# Mutating a minibinder against HisH

The target is imidazole glycerol phosphate synthase subunit HisH from Acetoanaerobium.

Target sequence: MIGILDYNAGNLKSVESALENIEAKSMVITCPAQLSEISGLIIPGVGSFKTAIENLKAKGFTKEVISEFAKTKKVLGICLGMQIFYDFGTEEGLSTGLGFFSGKVDLLDKAVVTPHMGWNQIELRKSTRLTRGLDDKFDGYFAHSYRAYEQKDEVVGICSYTEDMPVIVAKDNIYGLQFHPEKSGNSGLKILRNFKEMCYENYTICRH

Starting binder sequence: MRLPPRMTREELEEAARRYDLKLEEFRSDGGIYVVLYDKDDGRPYAAYQLDPETGVYRLVIRWPRRRR

Predicted complex (target, then binder):
């Protein structure tokens, strides 16, 4: 059972439809008590970093709650859901993120077209379970005005949009996608299918 | 280490030197900010917002320390 977090940030229906298309059972999650009913969590969303963080806190999904879940189960953030995993965001003033990944979320470079809207190429820089079976370069659908800056070991894939920007990130059991896999055709569905498989497998304790 | 809730720019720069923090200034919709980063792990430690009327920076975010 894959949980889809509903924290009033939108995009739930598109993710539900994509999971149904790959025959992944899902349920909408609205409070922390429901985390015991799921084997993996998707945090979707569109809109502002500030509103997302406020809504998460109001529903009780703190860093501590999500960290505890992520010790043994997989978490995937999509678009805004990836962004709130960072230290802070700058939209509508500074807001503290969940701090799973190092860096800030800030506006795209002034030199590029904003928003970044449409299909663009993703290039893999590392192998991970989430991207297994994908070519080193594939297309994804993007719709965002803000991006993550200052990641290091967590970057799995990039998109060159004047600068290389992180668009697939991973650390321990926490994964993030800047693009929308639910709208990215066969490659996006492959990523969601890989996430499904990761959620139902016995986790392997990684040697560190 | 505890940083004061209000500092001038000069005081922020001195605090950065004294406590070996990286200082970064940036602009957002909400104004002008300074973020002080821990040089060891590259993570933010504190954020201050400029009050344009007084020229004094006010503490707006303090991140928890993990190592101490």
């Amino acid at each position: 059972m894959i949980g889809i977090l509903d924290y009033n940030a939108g995009n739930l229906k598109s993710v539900e439809s994509a999971l149904e298309n790959i025959e992944a059972k899902s349920m909408v999650i609205t409070c922390p008590a429901q985390l015991s009913e799921i084997s993996g969590l998707i945090i979707p969303g569109v809109g502002s970093f500030k509103t997302a963080i406020e809504n998460l806190k109001a529903k009780g999904f703190t860093k501590e709650v999500i960290s505890e879940f992520a010790k043994t189960k997989k978490v995937l953030g999509i678009c805004l859901g990836m962004q709130i995993f960072y230290d802070f965001g700058t939209e509508e003033g500074l807001s503290t993120g969940l701090g799973f990944f190092s860096g800030k979320v800030d506006l795209l470079d002034k030199a590029v077209v904003t928003p970044h809207m449409g299909w663009n190429q993703i290039e893999l820089r590392k192998s991970t379970r989430l991207t297994r079976g994908l070519d080193d370069k594939f297309d994804g659908y993007f719709a965002h005005s803000y991006r993550a800056y200052e990641q290091k070991d967590e970057v799995v894939g990039i998109c060159s949009y004047t600068e290389d920007m992180p668009v697939i990130v991973a650390k321990d059991n926490i994964y993030g996608l800047q693009f929308h896999p639910e709208k990215s055709g066969n490659s996006g569905l492959k990523i969601l299918r890989n996430f499904k498989e990761m959620c139902y497998e016995n986790y392997t304790i990684c040697r560190h | 280490m505890r940083l004061p809730p209000r500092m001038t720019r000069e005081e922020l720069e001195e605090a950065a030197r004294r406590y070996d923090l990286k200082l970064e200034e940036f602009r957002s919709d909400g104004g002008i900010y300074v973020v002080l980063y821990d040089k060891d792990d590259g993570r933010p430690y504190a954020a201050y917002q400029l009050d344009p009327e007084t020229g004094v920076y006010r503490l707006v975010i303090r991140w928890p320390r993990r190592r101490r």

All structures and all effects of mutations described here are computed predictions, not measurements.

1. As a result of mutating binder Ile61 to Val, predicted affinity holds. Both side chains reach from strand 4 to target Leu94, so the extra carbon of isoleucine seems dispensable. The starting design remains the template, the best design so far, on which each new mutant is built.

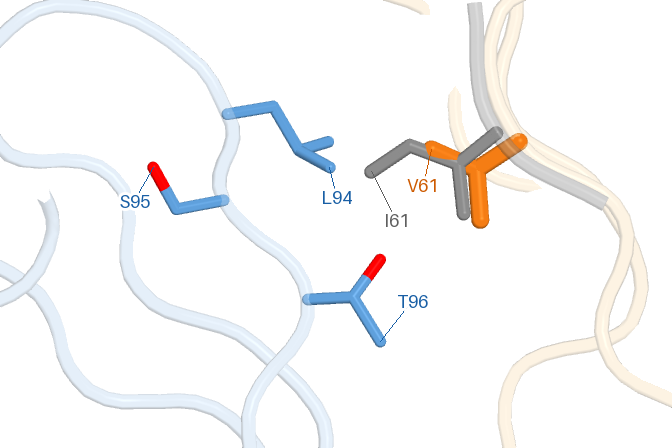
Binder Ile61 to Val, with the old side chain in gray, the new one in orange, and target Leu94, Ser95 and Thr96 in blue. The close-ups each come from a single predicted structure, whose polar contacts are dashed; some don't hold up in repeat predictions, and the text doesn't count them.

2. Once Tyr33 to Val and Gly42 to Gln are introduced into the binder, the predicted interaction weakens. Tyr33 on strand 2 lies against target Leu94 in the template, and Gly42 on strand 3 grazes target Ser102. Valine may be too short to replace the ring, but the mutant cannot be placed reliably, so the cause stays open.

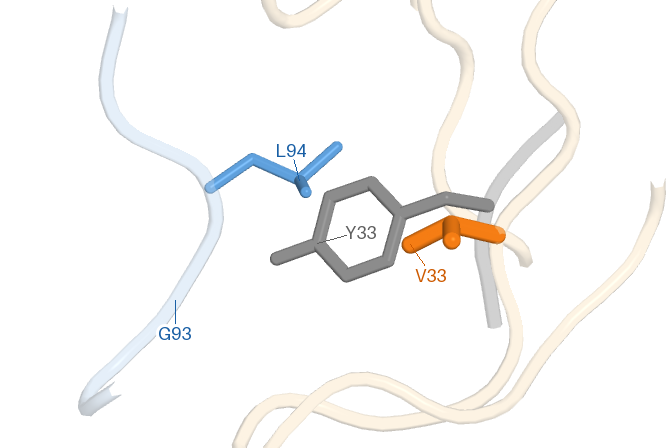
Binder Tyr33 to Val, with target Gly93 and Leu94.

3. Introduced into the binder, Phe26 to Ile and Arg43 to Lys give an improved predicted affinity. On strand 1, Ile26 keeps contact with target Phe88 and Thr90 but gives up target Leu94. On strand 3, Lys43 preserves the salt bridge to target Asp87 and the hydrogen bond to the backbone of target Gly99, and it hydrogen-bonds to target Ser102, which arginine only rests against. That bond may help, though neither mutation is tested alone. This mutant becomes the template.

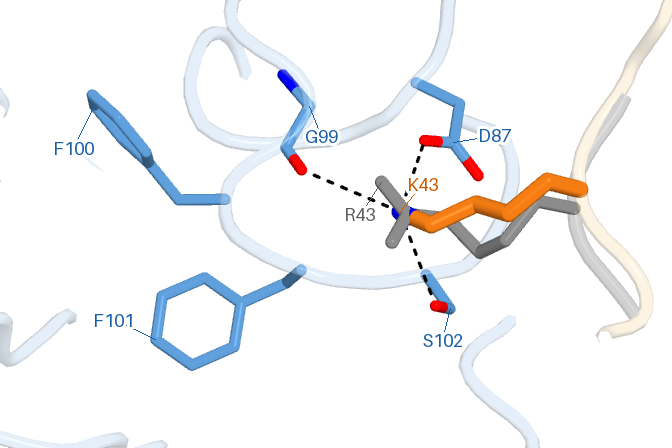
Binder Arg43 to Lys, with target Asp87 and Gly99 through Ser102.

4. For binder Lys22 to Arg, Asp41 to Thr and Pro44 to Ala, the predicted binding verdict is unfavorable. Position 22 makes no lasting contact either way. Loop residue 41 loses its backbone hydrogen bond to target Lys152, while Ala44 stays against target Asp87 and Phe88. Binder Ala44 and Trp63 gain hydrogen bonds to target Asp87, but binder Asp29 and Lys43 lose theirs to target Glu92 and Ser102, respectively. The losses apparently outweigh the gains, and the template stays.

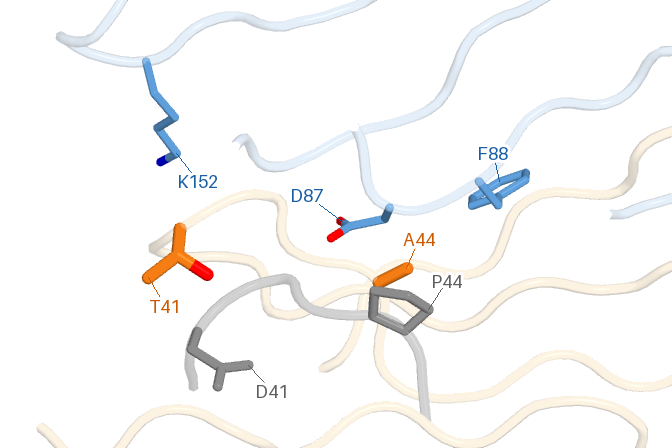
Binder Pro44 to Ala and Asp41 to Thr, with target Asp87, Phe88 and Lys152.

5. As a result of binder Ala47 to Val on strand 3, predicted affinity decreases. Valine presses against target Leu94, which alanine only brushes, but binder Ser28 loses its hydrogen bonds to the backbone of target Thr90 and Gly93, and binder Ile26 shifts from target Thr90 to Leu94. The added bulk may nudge the sheet away from its polar partners. The mutation is dropped.

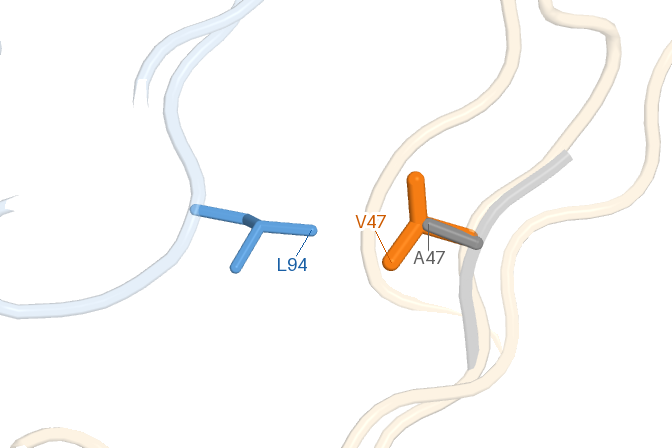
Binder Ala47 to Val, with target Leu94.

6. Once binder Tyr37 to Trp is introduced on strand 2, the modelled interaction strengthens. Tyrosine rests on target Phe88, whereas tryptophan also covers target Gly103, Lys104 and Gln151. Its broad indole probably buries surface that the smaller ring cannot reach. This single mutation is carried into the template.

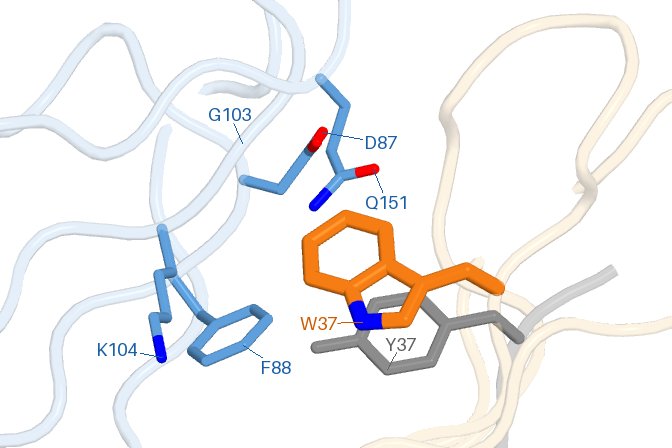
Binder Tyr37 to Trp, with target Asp87, Phe88, Gly103, Lys104 and Gln151.

7. Introduced into the binder's loops, Gly30 to Leu and Trp63 to Ile compromise predicted affinity. Leu30 settles on target Glu92 and Gly93, which glycine hardly meets, but Ile63 loses tryptophan's contact with target Phe88. Binder Ile26 also leaves that ring, and binder Asp41 loses its bond to target Lys152. Leucine on a polar loop may be poor compensation for uncovering an aromatic side chain. Neither mutation is kept.

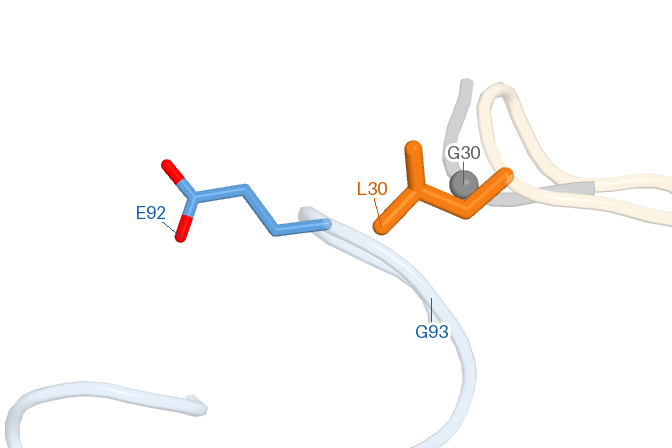
Binder Gly30 to Leu, with target Glu92 and Gly93.

8. For binder Gly42 to Lys and Ile61 to Trp, the computed verdict is unfavorable. Lys42 replaces glycine's glancing contacts with packing against target Gln151, and residue 61 moves from target Leu94 to Thr96. Binder Tyr33 and Ala47 gain contacts with target Leu94, so the contacts offer no clear reason for the decline. The template is unchanged.

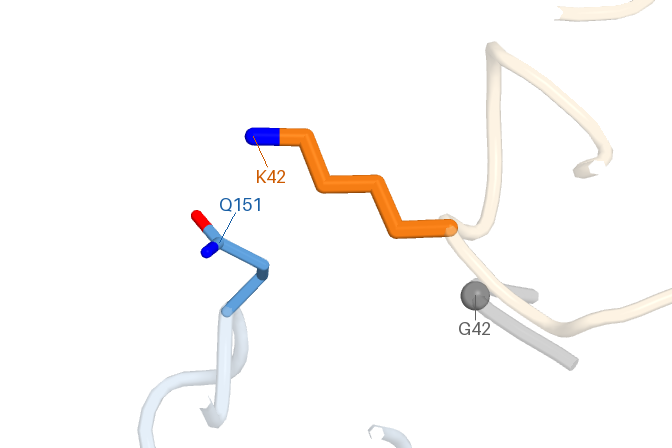
Binder Gly42 to Lys, with target Gln151.

9. As a result of binder Ile61 to Val, now made in the current template, predicted affinity holds. Valine only skims target Leu94 and Thr96, while binder Tyr33 gains a hydrogen bond to the backbone of target Leu94. Close packing from position 61 appears optional, but the template retains isoleucine.

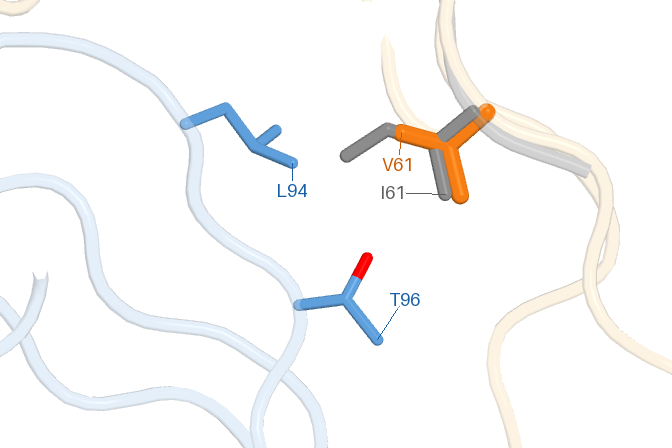
Binder Ile61 to Val, with target Leu94 and Thr96.

10. Once Lys43 to Arg and Pro44 to Tyr enter binder strand 3, the predicted interaction weakens sharply. Tyr44 extends beyond proline's contact with target Asp87 to target Phe88, Gly103 and Gln151. However, residue 43 loses its salt bridge and hydrogen bonds, and binder Val35 and Trp37 come off target Phe88. Since arginine forms the salt bridge in the starting design, crowding by tyrosine is the likelier cause. Both mutations are discarded.

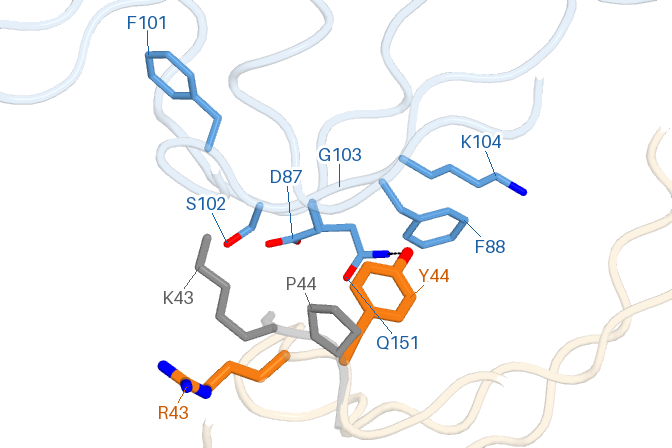
Binder Pro44 to Tyr and Lys43 to Arg, with target residues including Asp87, Phe88, Gly103 and Gln151.

11. Introduced into the binder, Lys22 to Asp, Asp41 to Phe and Trp63 to Tyr severely compromise predicted affinity. Residue 22 loses a faint contact with target Gln151, residue 41 loses its backbone hydrogen bond to target Lys152, and residue 63 leaves target Phe88 for Thr96. The latter losses look more important, but their effects cannot be separated. The template stands.

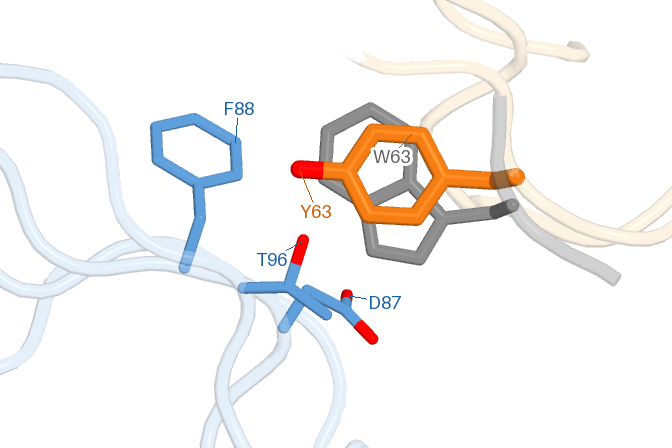
Binder Trp63 to Tyr, with target Asp87, Phe88 and Thr96.

12. For binder Gly31 to Lys on strand 2, the predicted binding verdict is neutral. Neither residue engages the target consistently. Binder Asp29 loses its hydrogen bond to the backbone of target Glu92, which suggests that this bond matters little. The template is not updated.

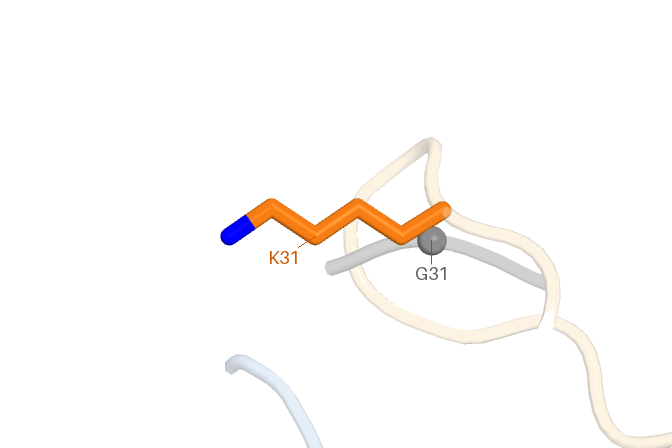
Binder Gly31 to Lys, with no target residue near enough to be drawn.

13. As a result of binder Glu24 to Arg on strand 1, predicted affinity decreases greatly. The salt bridge to target Lys104 disappears, as expected when an acid gives way to a positive side chain that lysine would repel. The disturbance seems to spread: binder Trp37 loses target Gly103 and Lys104, and binder Ile26 loses target Thr90. The mutation is rejected.

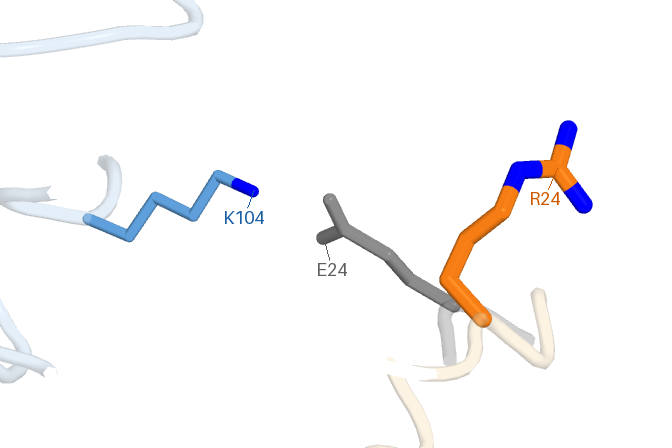
Binder Glu24 to Arg, with target Lys104.

14. Once binder Lys43 to Arg and Ile61 to Ala are introduced, the modelled interaction persists about unaltered. Arg43 gives up hydrogen bonds to the backbone of target Gly99 and Phe101 and approaches the like charge of target Lys63, yet keeps the salt bridge to target Asp87. Ala61 scarcely reaches target Leu94, where new contacts from binder Tyr33 and Ala47 may compensate. Arginine's adequacy here cautions against crediting lysine alone for mutant 3. The template stays.

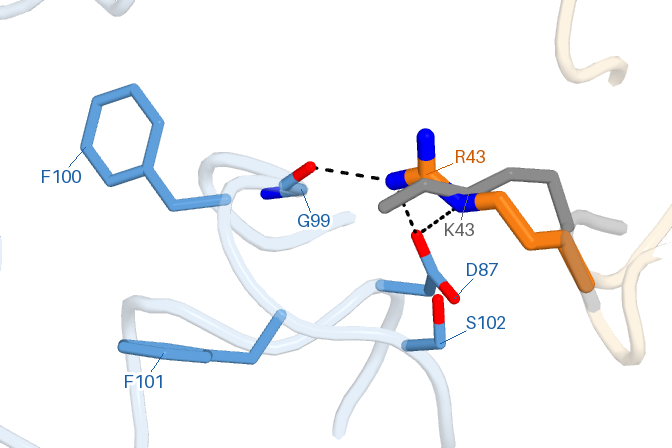
Binder Lys43 to Arg, with target Asp87 and Gly99 through Ser102.

15. Introduced into the binder, Ser28 to Gly, Asp40 to Glu and Ile61 to Val lower predicted affinity. Without its hydroxyl, position 28 on strand 1 no longer bonds to the backbone of target Thr90 and Gly93. Loop residue 40 loses a marginal contact with target Lys152, and residue 61 eases off target Leu94. Because Val61 alone is neutral, losing serine is the most plausible cause. None of these is carried forward.

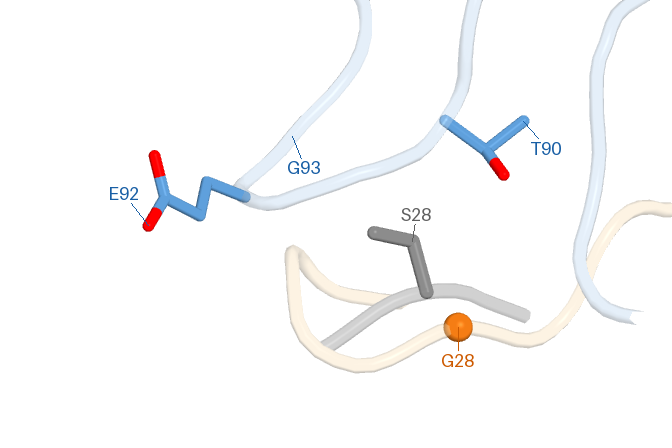
Binder Ser28 to Gly, with target Thr90, Glu92 and Gly93.

16. For binder Gly30 to Asn and Val35 to His, the computed verdict is strongly unfavorable. In the template, Gly30 skirts target Glu92 and Gly93, and Val35 on strand 2 sits against target Phe88. A larger, more polar histidine may fit poorly there, or the loop may need glycine's flexibility, but the mutant's placement is too uncertain to tell. The template is retained.

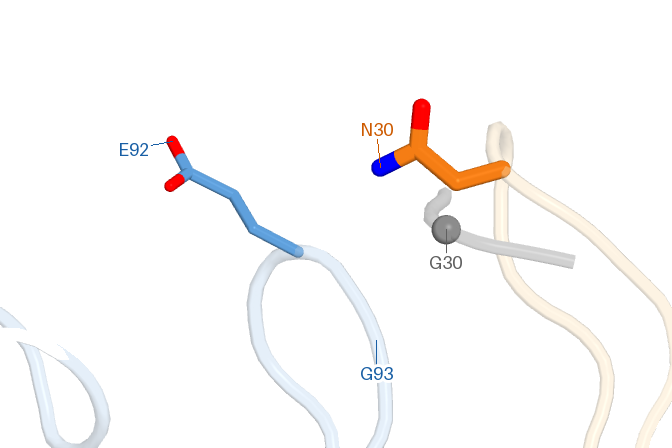
Binder Gly30 to Asn, with the mutant laid onto the template's pose beside target Glu92 and Gly93.

17. As a result of binder Glu24 to Asp, Gly31 to Lys and Tyr45 to Ala, predicted affinity increases. Asp24 maintains the salt bridge to target Lys104 with a shorter side chain, while positions 31 and 45 have no stable target contact before or after. Lys31 alone is neutral, which points toward Asp24 or Ala45, though the contacts do not explain the gain. All three enter the template.

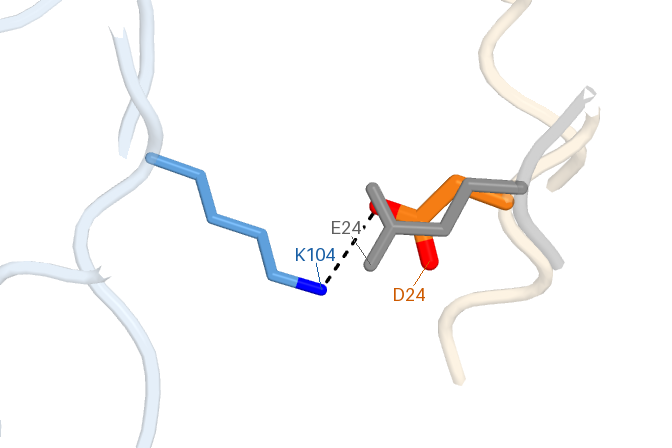
Binder Glu24 to Asp, with target Lys104.

18. Once binder Trp37 to Thr is introduced, the predicted interaction weakens. Threonine keeps none of the indole's contacts with target Phe88, Gly103, Lys104 and Gln151. Together with mutant 6, this suggests that the position rewards a large, flat side chain. Tryptophan stays.

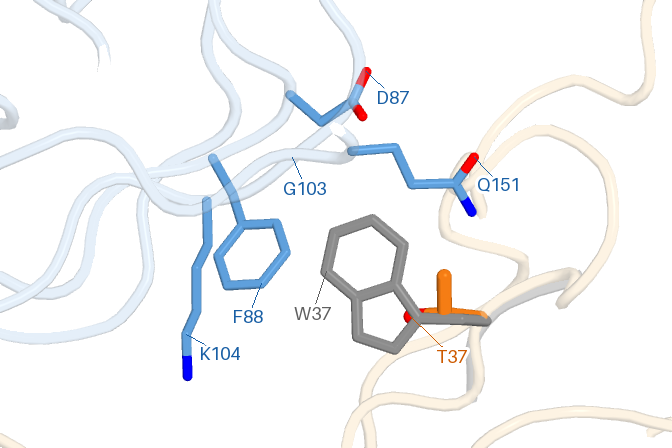
Binder Trp37 to Thr, with target Asp87, Phe88, Gly103, Lys104 and Gln151.

The best design overall is mutant 17, which is predicted to bind far better than the start. It carries Glu24 to Asp, Phe26 to Ile, Gly31 to Lys, Tyr37 to Trp, Arg43 to Lys and Tyr45 to Ala.

Final binder sequence: MRLPPRMTREELEEAARRYDLKLDEIRSDGKIYVVLWDKDDGKPAAAYQLDPETGVYRLVIRWPRRRR

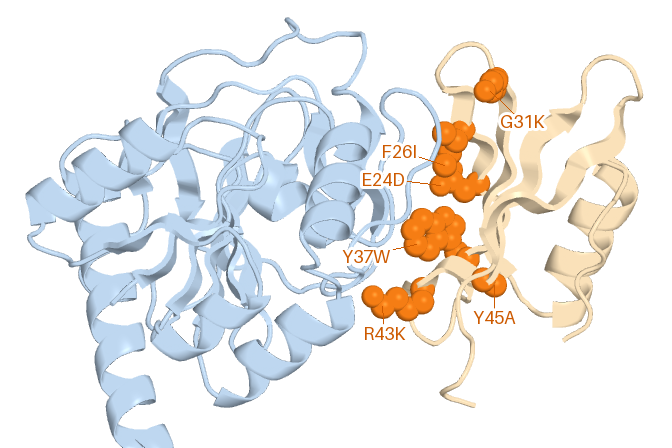
The final complex, with the target in pale blue, the binder in pale orange and side chains that differ from the start as orange spheres.

Against this target, the predictions favor a nonpolar cluster around target Phe88, supplied by binder Ile26, Val35, Trp37, Pro44 and Trp63. The clearest preference is at position 37, where tryptophan outperforms both tyrosine and threonine. Around that cluster they favor matched polar groups: an acid at binder position 24 for target Lys104, a base at 43 for target Asp87, and a serine hydroxyl at 28 for the backbone of target Thr90 and Gly93. Keeping binder Asp41, whose backbone bonds to target Lys152, also appears useful.

Binder position 61 tolerates smaller aliphatic residues, and position 31 accepts lysine. The predictions disfavor reversing the charge at 24, shrinking 37 or enlarging Ala47 to valine. With less certainty, because these mutations come in combinations, they also disfavor replacing binder Gly30, Tyr33, Val35, Gly42, Pro44 or Trp63. Added bulk often creates new contacts here, but it tends to lower predicted affinity when it displaces existing ones.